# Interface variants of a minibinder against a Rikenellaceae DUF1573 protein

The starting design is a 63-residue minibinder that lays two helices across strands and loops of its target, a DUF1573 domain-containing protein from Rikenellaceae. All structures and binding outcomes described here are computed, and none is measured.

Target sequence: MKRILLVLLGSLLMTGAYAAKTARAGREAPQRAGAHLRLEETSWNFGDVPRRGDDLVHEFRFVNDGERPLVLVRVITSCSCIRASFSKRPVAPADSGVIRIIYEPHKSEPGAFNKVIQIYSNSVDGRDILTVQGNSLDDEELERSRQTRPKTPKPRNK

Starting design: SSDDYTDAYLEAYRQALAIMRGMIRDAEQAGDRPRLREARRLYREYLRHYRHAQRDVARQKAQ

Predicted starting complex, target first:
């Protein structure tokens, strides 16, 4: 009786503690006990981008609103046209930093794009997602775009 | 050298290196050679930063 009761109580406590840890660890307080990457924005639209133009840069700002130093580990991009630059030094609690994204338009196909950027870190979330969008114009599309902005009606079927 | 290299900063680097060891292991298991080369390059880079931080902390303690 006592040994069976202790085993059940031990299992219940272990199960309860495990379930409470995982459930409450998914809540605000346990998520902030470590490092936490809080992004101000997660998406940027470059608009119309000349394919043979200069590289474009956007900085995604973040704060470490966790209780331990944050280290950014890796950026995985969906395209070789995207590079990331970031400090590899730990970011102290309450401090901020930037993830600098460089888009190299000559390395991607023309047309509308939506590129996914995965950020890995020691944040309690582990992985964060950024996106960059735009419309890459080749030389012919860029020329038509500048000429066809409503100044004169286009001839149809030509 | 700097006082910025505290025990908490060293622990953050150890956590980053552990994540990267996982990434190396995953790339090896997938047989993905480009991914493996990149993961190993990143690991070596962060290992250099970590060792620098360790030496700075050791120098401060020796003074």
């Amino acid at each position: 009786m006592k040994r069976i009761l202790l085993v059940l109580l031990g299992s219940l406590l272990m199960t309860g503690a495990y379930a409470a840890k995982t459930a409450r660890a998914g809540r605000e307080a346990p998520q902030r006990a470590g490092a936490h990457l809080r992004l101000e924005e997660t998406s940027w639209n470059f608009g119309d981008v000349p394919r043979r133009g200069d590289d474009l840069v956007h900085e995604f700002r973040f704060v470490n609103d966790g209780e331990r130093p944050l280290v950014l580990v890796r950026v995985i991009t969906s395209c070789s046209c995207i590079r990331a630059s970031f400090s590899k030094r730990p970011v102290a609690p309450a401090d901020s930093g930037v993830i600098r994204i460089i888009y190299e338009p000559h390395k991607s196909e023309p047309g509308a794009f939506n590129k996914v950027i995965q950020i890995y870190s020691n944040s309690v979330d582990g992985r964060d997602i950024l996106t960059v969008q735009g419309n890459s114009l080749d030389d012919e599309e860029l020329e038509r775009s500048r000429q066809t902005r409503p100044k004169t009606p286009k001839p149809r079927n030509k | 050298s700097s006082d910025d290299y505290t025990d908490a900063y060293l622990e953050a680097y150890r956590q980053a290196l552990a994540i990267m060891r996982g990434m190396i292991r995953d790339a090896e298991q997938a047989g993905d050679r480009p991914r493996l080369r990149e993961a190993r390059r990143l690991y070596r880079e962060y290992l250099r930063h970590y060792r620098h931080a360790q030496r700075d902390v050791a120098r401060q303690k020796a003074q």

Residues numbered above 63 belong to the target, and all others named here belong to the binder. On helix 1, A8, Y9, A12 and Y13 cover target P69 and P90, and Q15 hydrogen-bonds to N122. Further along, A16, I19, M20 and M23 follow target V71, V73, R74 and Y120. On helix 2, L42 meets R74, E45 pairs with K88, and Y46 hydrogen-bonds to the L72 backbone. Each mutant is built on and compared with the reference, the best design so far, which is initially the starting design.

## The proline loops and the valine patch

Predicted binding after A12Y+M23V deteriorates sharply. In the reference, A12 lies against target P69 and P90, and M23 against R74 and Y120. The mutant cannot be placed reliably, so crowding of the prolines by tyrosine is only a possible cause.

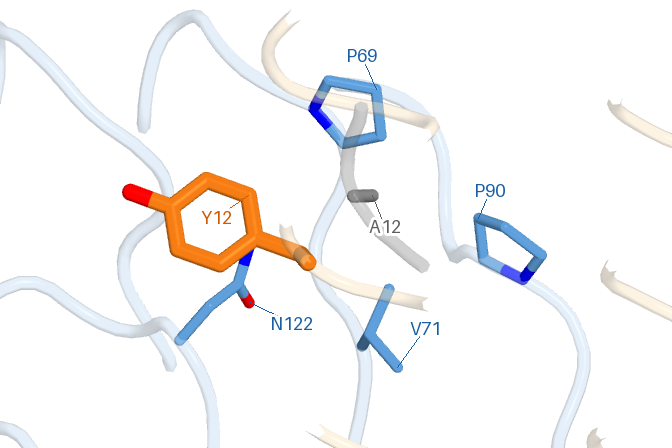
A12Y near target P69, V71, P90 and N122, with the old side chain gray, the new one orange and target residues blue. These views use one predicted model apiece and draw its polar contacts as dashes; the text goes by what most predictions agree on, which may be fewer bonds.

Carrying Y5E+E45Y, the binder is expected to attach far less firmly. Y45 still touches target K88 but cannot form the salt bridge, while position 5 has no consistent contact before or after. Losing the charge pair may contribute, although Y5E cannot be excluded.

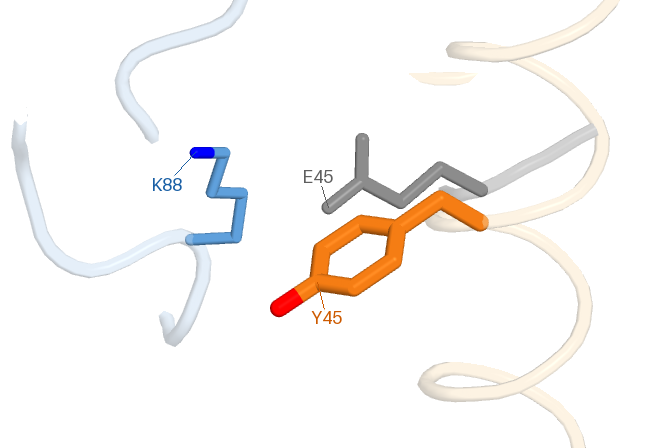
E45Y beside target K88.

For the A16K+I19V variant, the modelled interface binds much worse. K16 reaches target V73 and the L72 backbone, while V19 loses N122. The binder shifts, M20 leaves V73, and Y46 moves its hydrogen bond from the L72 backbone to that of K88. The lysine's new contacts appear to come at its neighbours' expense.

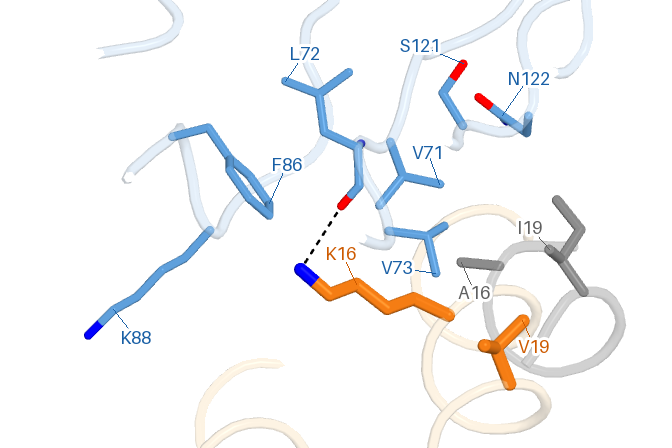
A16K+I19V with target V71, L72, V73 and N122.

Y9K+A16I greatly weakens predicted affinity. K9 keeps target P90 but loses P69, and I16 meets V73, S121 and N122 instead of V71. A12 also leaves P90 and I19 leaves V73, suggesting that bulk at position 16 disturbs the seating of helix 1.

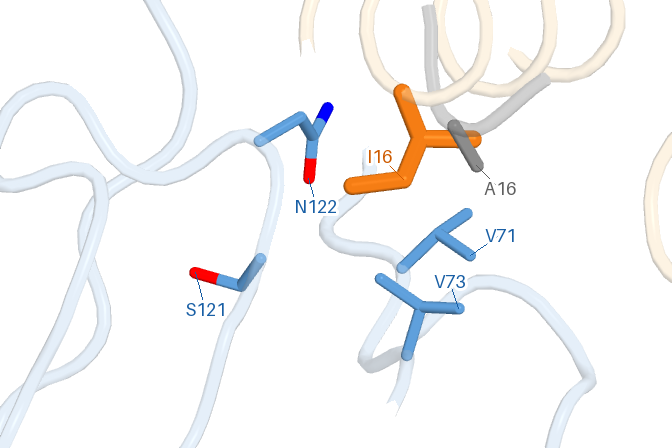
A16I among target V71, V73, S121 and N122.

The model suggests that Q15K+H49Q leaves affinity far lower than before. Q15 originally hydrogen-bonds to target N122, whereas H49 only grazes K88. The glutamine is therefore the likelier loss, but the mutant has no dependable placement to confirm this.

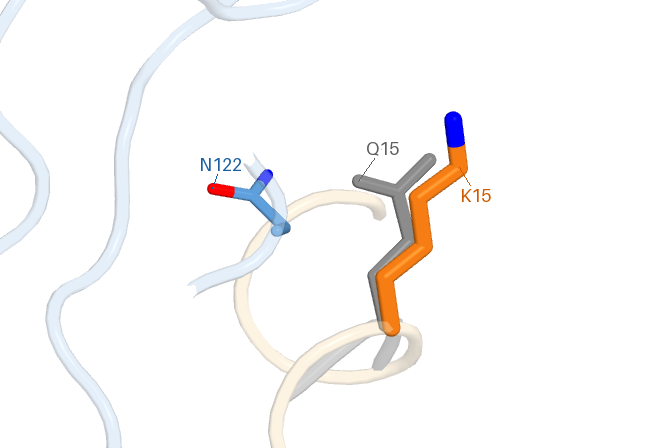
Q15K beside target N122.

The I19R+Y46E mutant looks like a large step backward in predicted binding. The edits put charges where I19 and Y46 cover target V73, and remove the tyrosine that bonds to the L72 backbone. Burying charge on this nonpolar patch is plausibly costly, though the new geometry is uncertain.

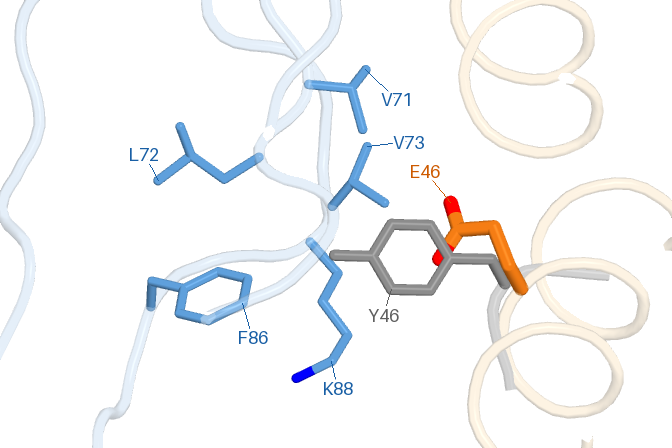
Y46E, with the variant laid onto the earlier design's pose, near target V71, L72, V73 and K88.

Computed binding after A12V+Y46H deteriorates steeply. Valine adds bulk beside target P69 and P90, and histidine may be too short to reproduce the tyrosine's bond to L72. Both explanations are tentative because no reliable complex emerges.

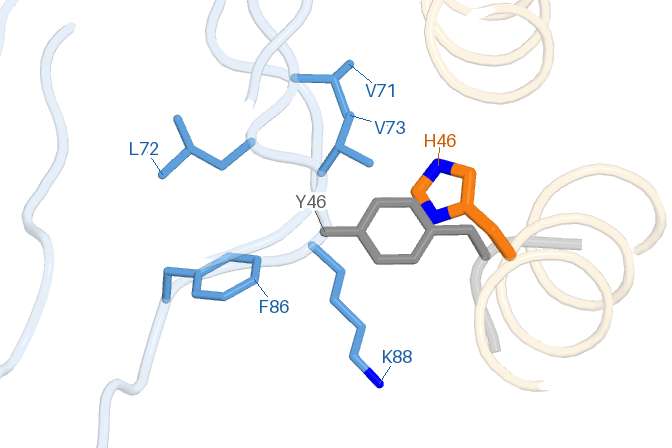
Y46H near target V71, L72, V73 and K88.

## The strand surface around target V73 and R74

Carrying M23F+L42W, the binder is predicted to attach more firmly. F23 retains target R74 and Y120 and adds I76, while W42 lies against F86 and K88 instead of R74. The rings plausibly cover more nonpolar surface, though their contributions cannot be separated. This mutant becomes the reference.

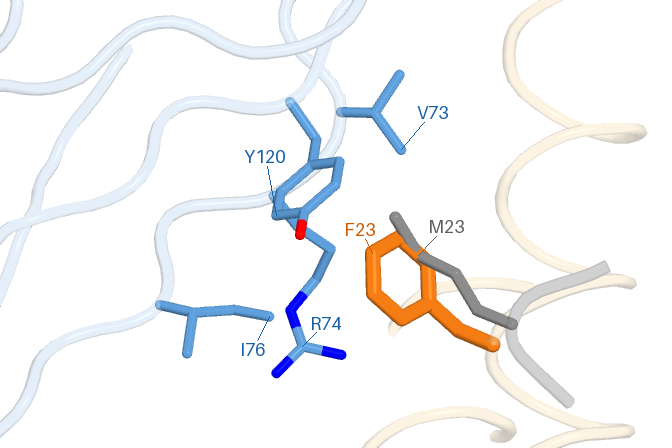
M23F with target V73, R74, I76 and Y120.

For the M20L+R35E variant, the modelled interface binds better. L20 keeps target V73 and also reaches R74. R35 has no lasting contact, whereas E35 forms a salt bridge with R74, so charge complementarity may contribute alongside packing. Both edits pass into the reference.

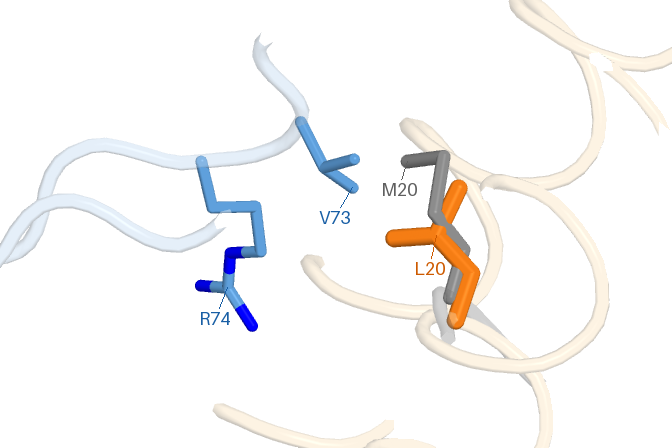
M20L beside target V73 and R74.

A16V+I19N severely weakens predicted affinity. V16 sits more closely against target V71 and V73, but N19 gives up V73 and N122 and merely brushes S121. A12 also loses P90, and F23 loses I76. Closer contact at position 16 apparently cannot replace the nonpolar cover from I19, and may itself disturb the fit.

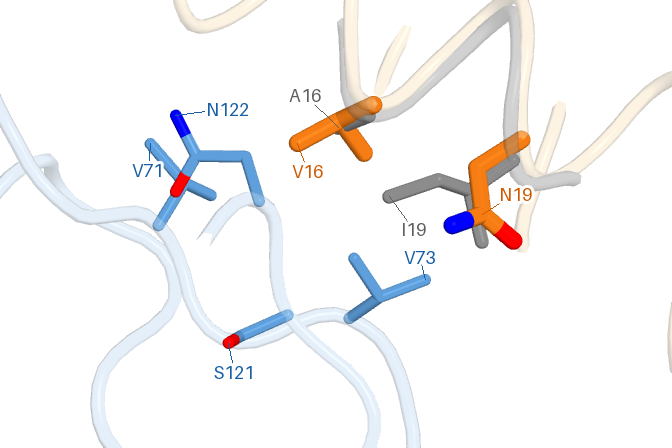
A16V+I19N among target V71, V73, S121 and N122.

## The loop rim and the flanks of both helices

The model suggests that Y9D+W42L leaves affinity higher than before. D9 keeps target P90 but not P69, and the restored L42 keeps R74 but not F86 or K88. Elsewhere, Y5 gains P90 and both Y13 and Y46 gain V71, while A12 loses P90 and L20 loses R74. The smaller side chains may let these tyrosines settle onto the target. This mutant becomes the reference.

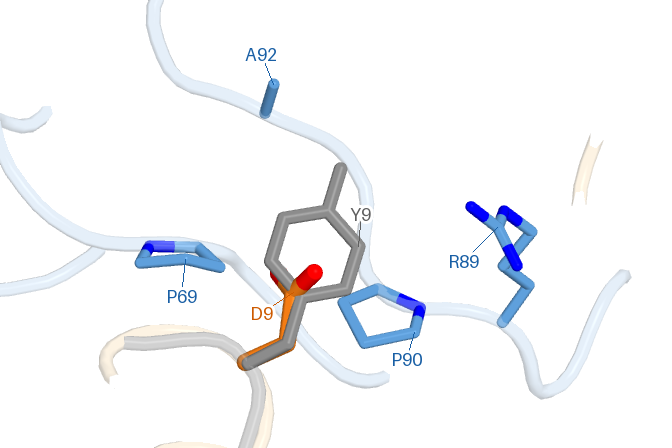
Y9D near target P69, R89, P90 and A92.

The D4E+F23Y mutant looks like a wash in predicted binding. E4 just reaches target R89, where D4 has no stable contact in the reference. Y23 retains R74 but loses I76 and Y120, and the contacts do not explain why this costs so little.

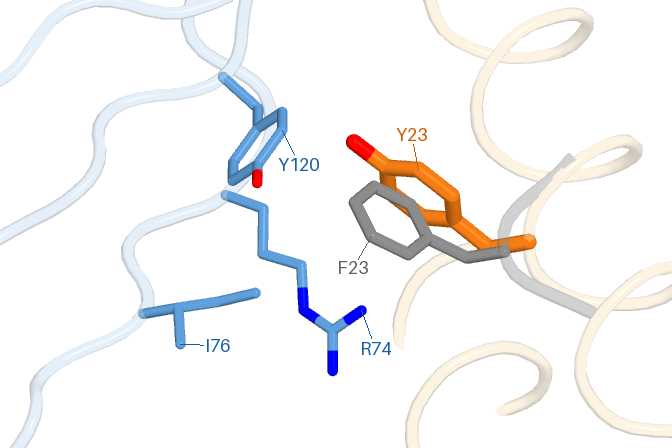
F23Y with target R74, I76 and Y120.

Predicted binding after R40M+Y46R remains comparable. Position 40 has no regular target partner in either form. R46 loses target V71 and V73, and E45 loses its salt bridge with K88, but the hydrogen bond to the L72 backbone survives. A long donor side chain may therefore substitute for tyrosine here.

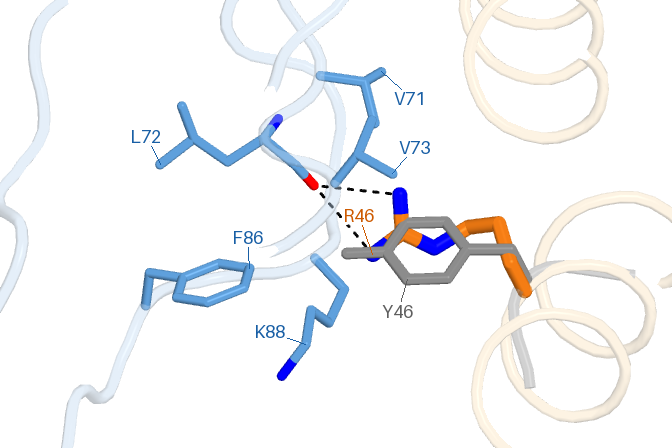
Y46R near target V71, L72, V73 and K88.

Carrying S2D+H49N, the binder is expected to attach with about equal firmness. Position 2 has no persistent contact, and position 49 only skims target K88 before and after, consistent with both being peripheral.

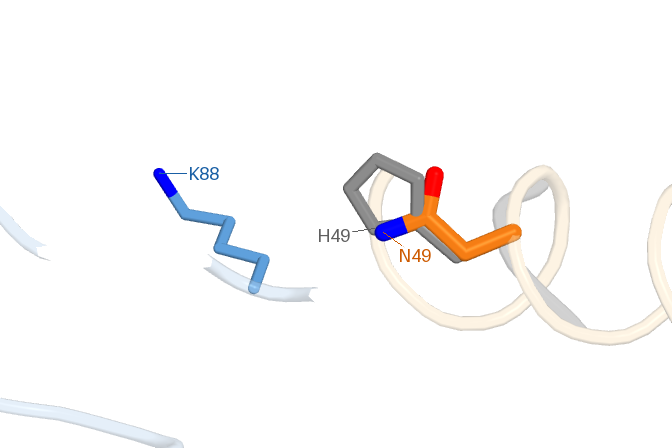
H49N beside target K88.

For the L20H+Y46R variant, the modelled interface binds much as before. H20 rests against target V73 as leucine does. R46 keeps only the L72 backbone bond, and E45 again parts from K88, suggesting that this salt bridge is dispensable in this setting.

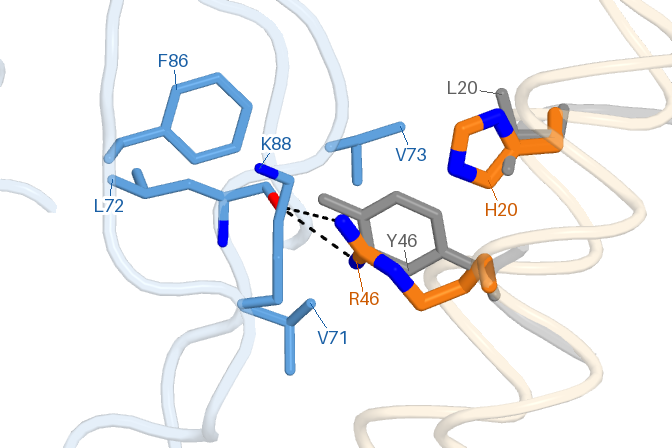
L20H+Y46R with target V71, L72, V73 and K88.

Y5E+F23L weakens predicted affinity. E5 loses the tyrosine's hydrogen bond to target R89 and its contact with P90, while L23 loses I76. I19 gains S121, but Y13 loses V71 and its bond to the K88 backbone, and Y46 loses its bond to the V73 backbone. Since D4E+F23Y tolerates losing I76, Y5E is the stronger suspect.

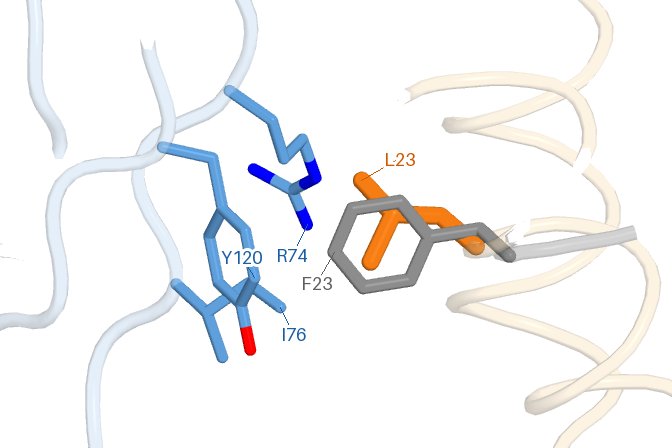
F23L with target R74, I76 and Y120.

The model suggests that F23V+L42E leaves affinity roughly where it was. V23 loses target I76 and Y120, while E42 adds a salt bridge with R74 and L20 regains contact with that arginine. These gains may offset the lost ring. The reference is unchanged.

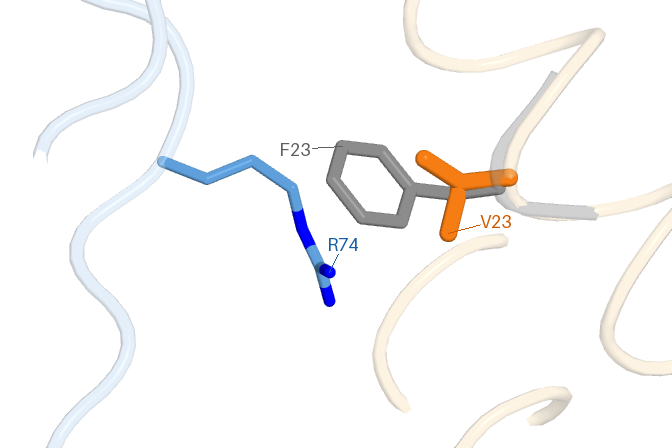
F23V beside target R74, with the old binder laid onto the new pose.

## The whole interface

The best design is the starting sequence with Y9D+M20L+M23F+R35E. Its predicted binding is far better than that of the start, and its interface is modelled with confidence.

Final design: SSDDYTDADLEAYRQALAILRGFIRDAEQAGDRPELREARRLYREYLRHYRHAQRDVARQKAQ

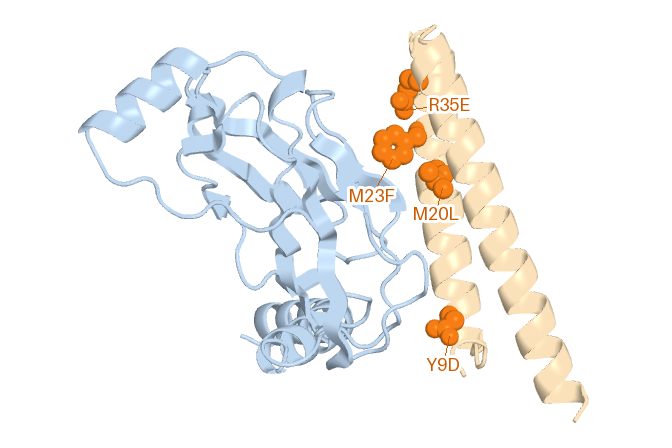
The final complex, with the target pale blue, the binder pale orange and side chains that differ from the start as orange spheres.

Because every mutant carries two edits, preferences at single positions remain inferences. At the centre, the predictions favor small side chains at binder positions 12 and 16, against target P69 and V71, nonpolar I19 over V73, and the Q15 amide beside N122. Position 46 appears to need a long hydrogen-bond donor that reaches the L72 backbone. Tyrosine does this while covering the valines, and arginine is tolerated.

Around target R74, the predictions favor nonpolar cover from L20 and F23 with an acidic partner at position 35. A smaller residue at 23 is tolerated alongside a second acid at 42. At the loops, they favor Y5 and Y13 against target P90, with no need for large rings at positions 9 or 42.

The edits to avoid are those found in the poorer predictions: added bulk at 12 or 16, shorter or polar residues at 19, lysine at 15, glutamate at 5, and glutamate or histidine at 46.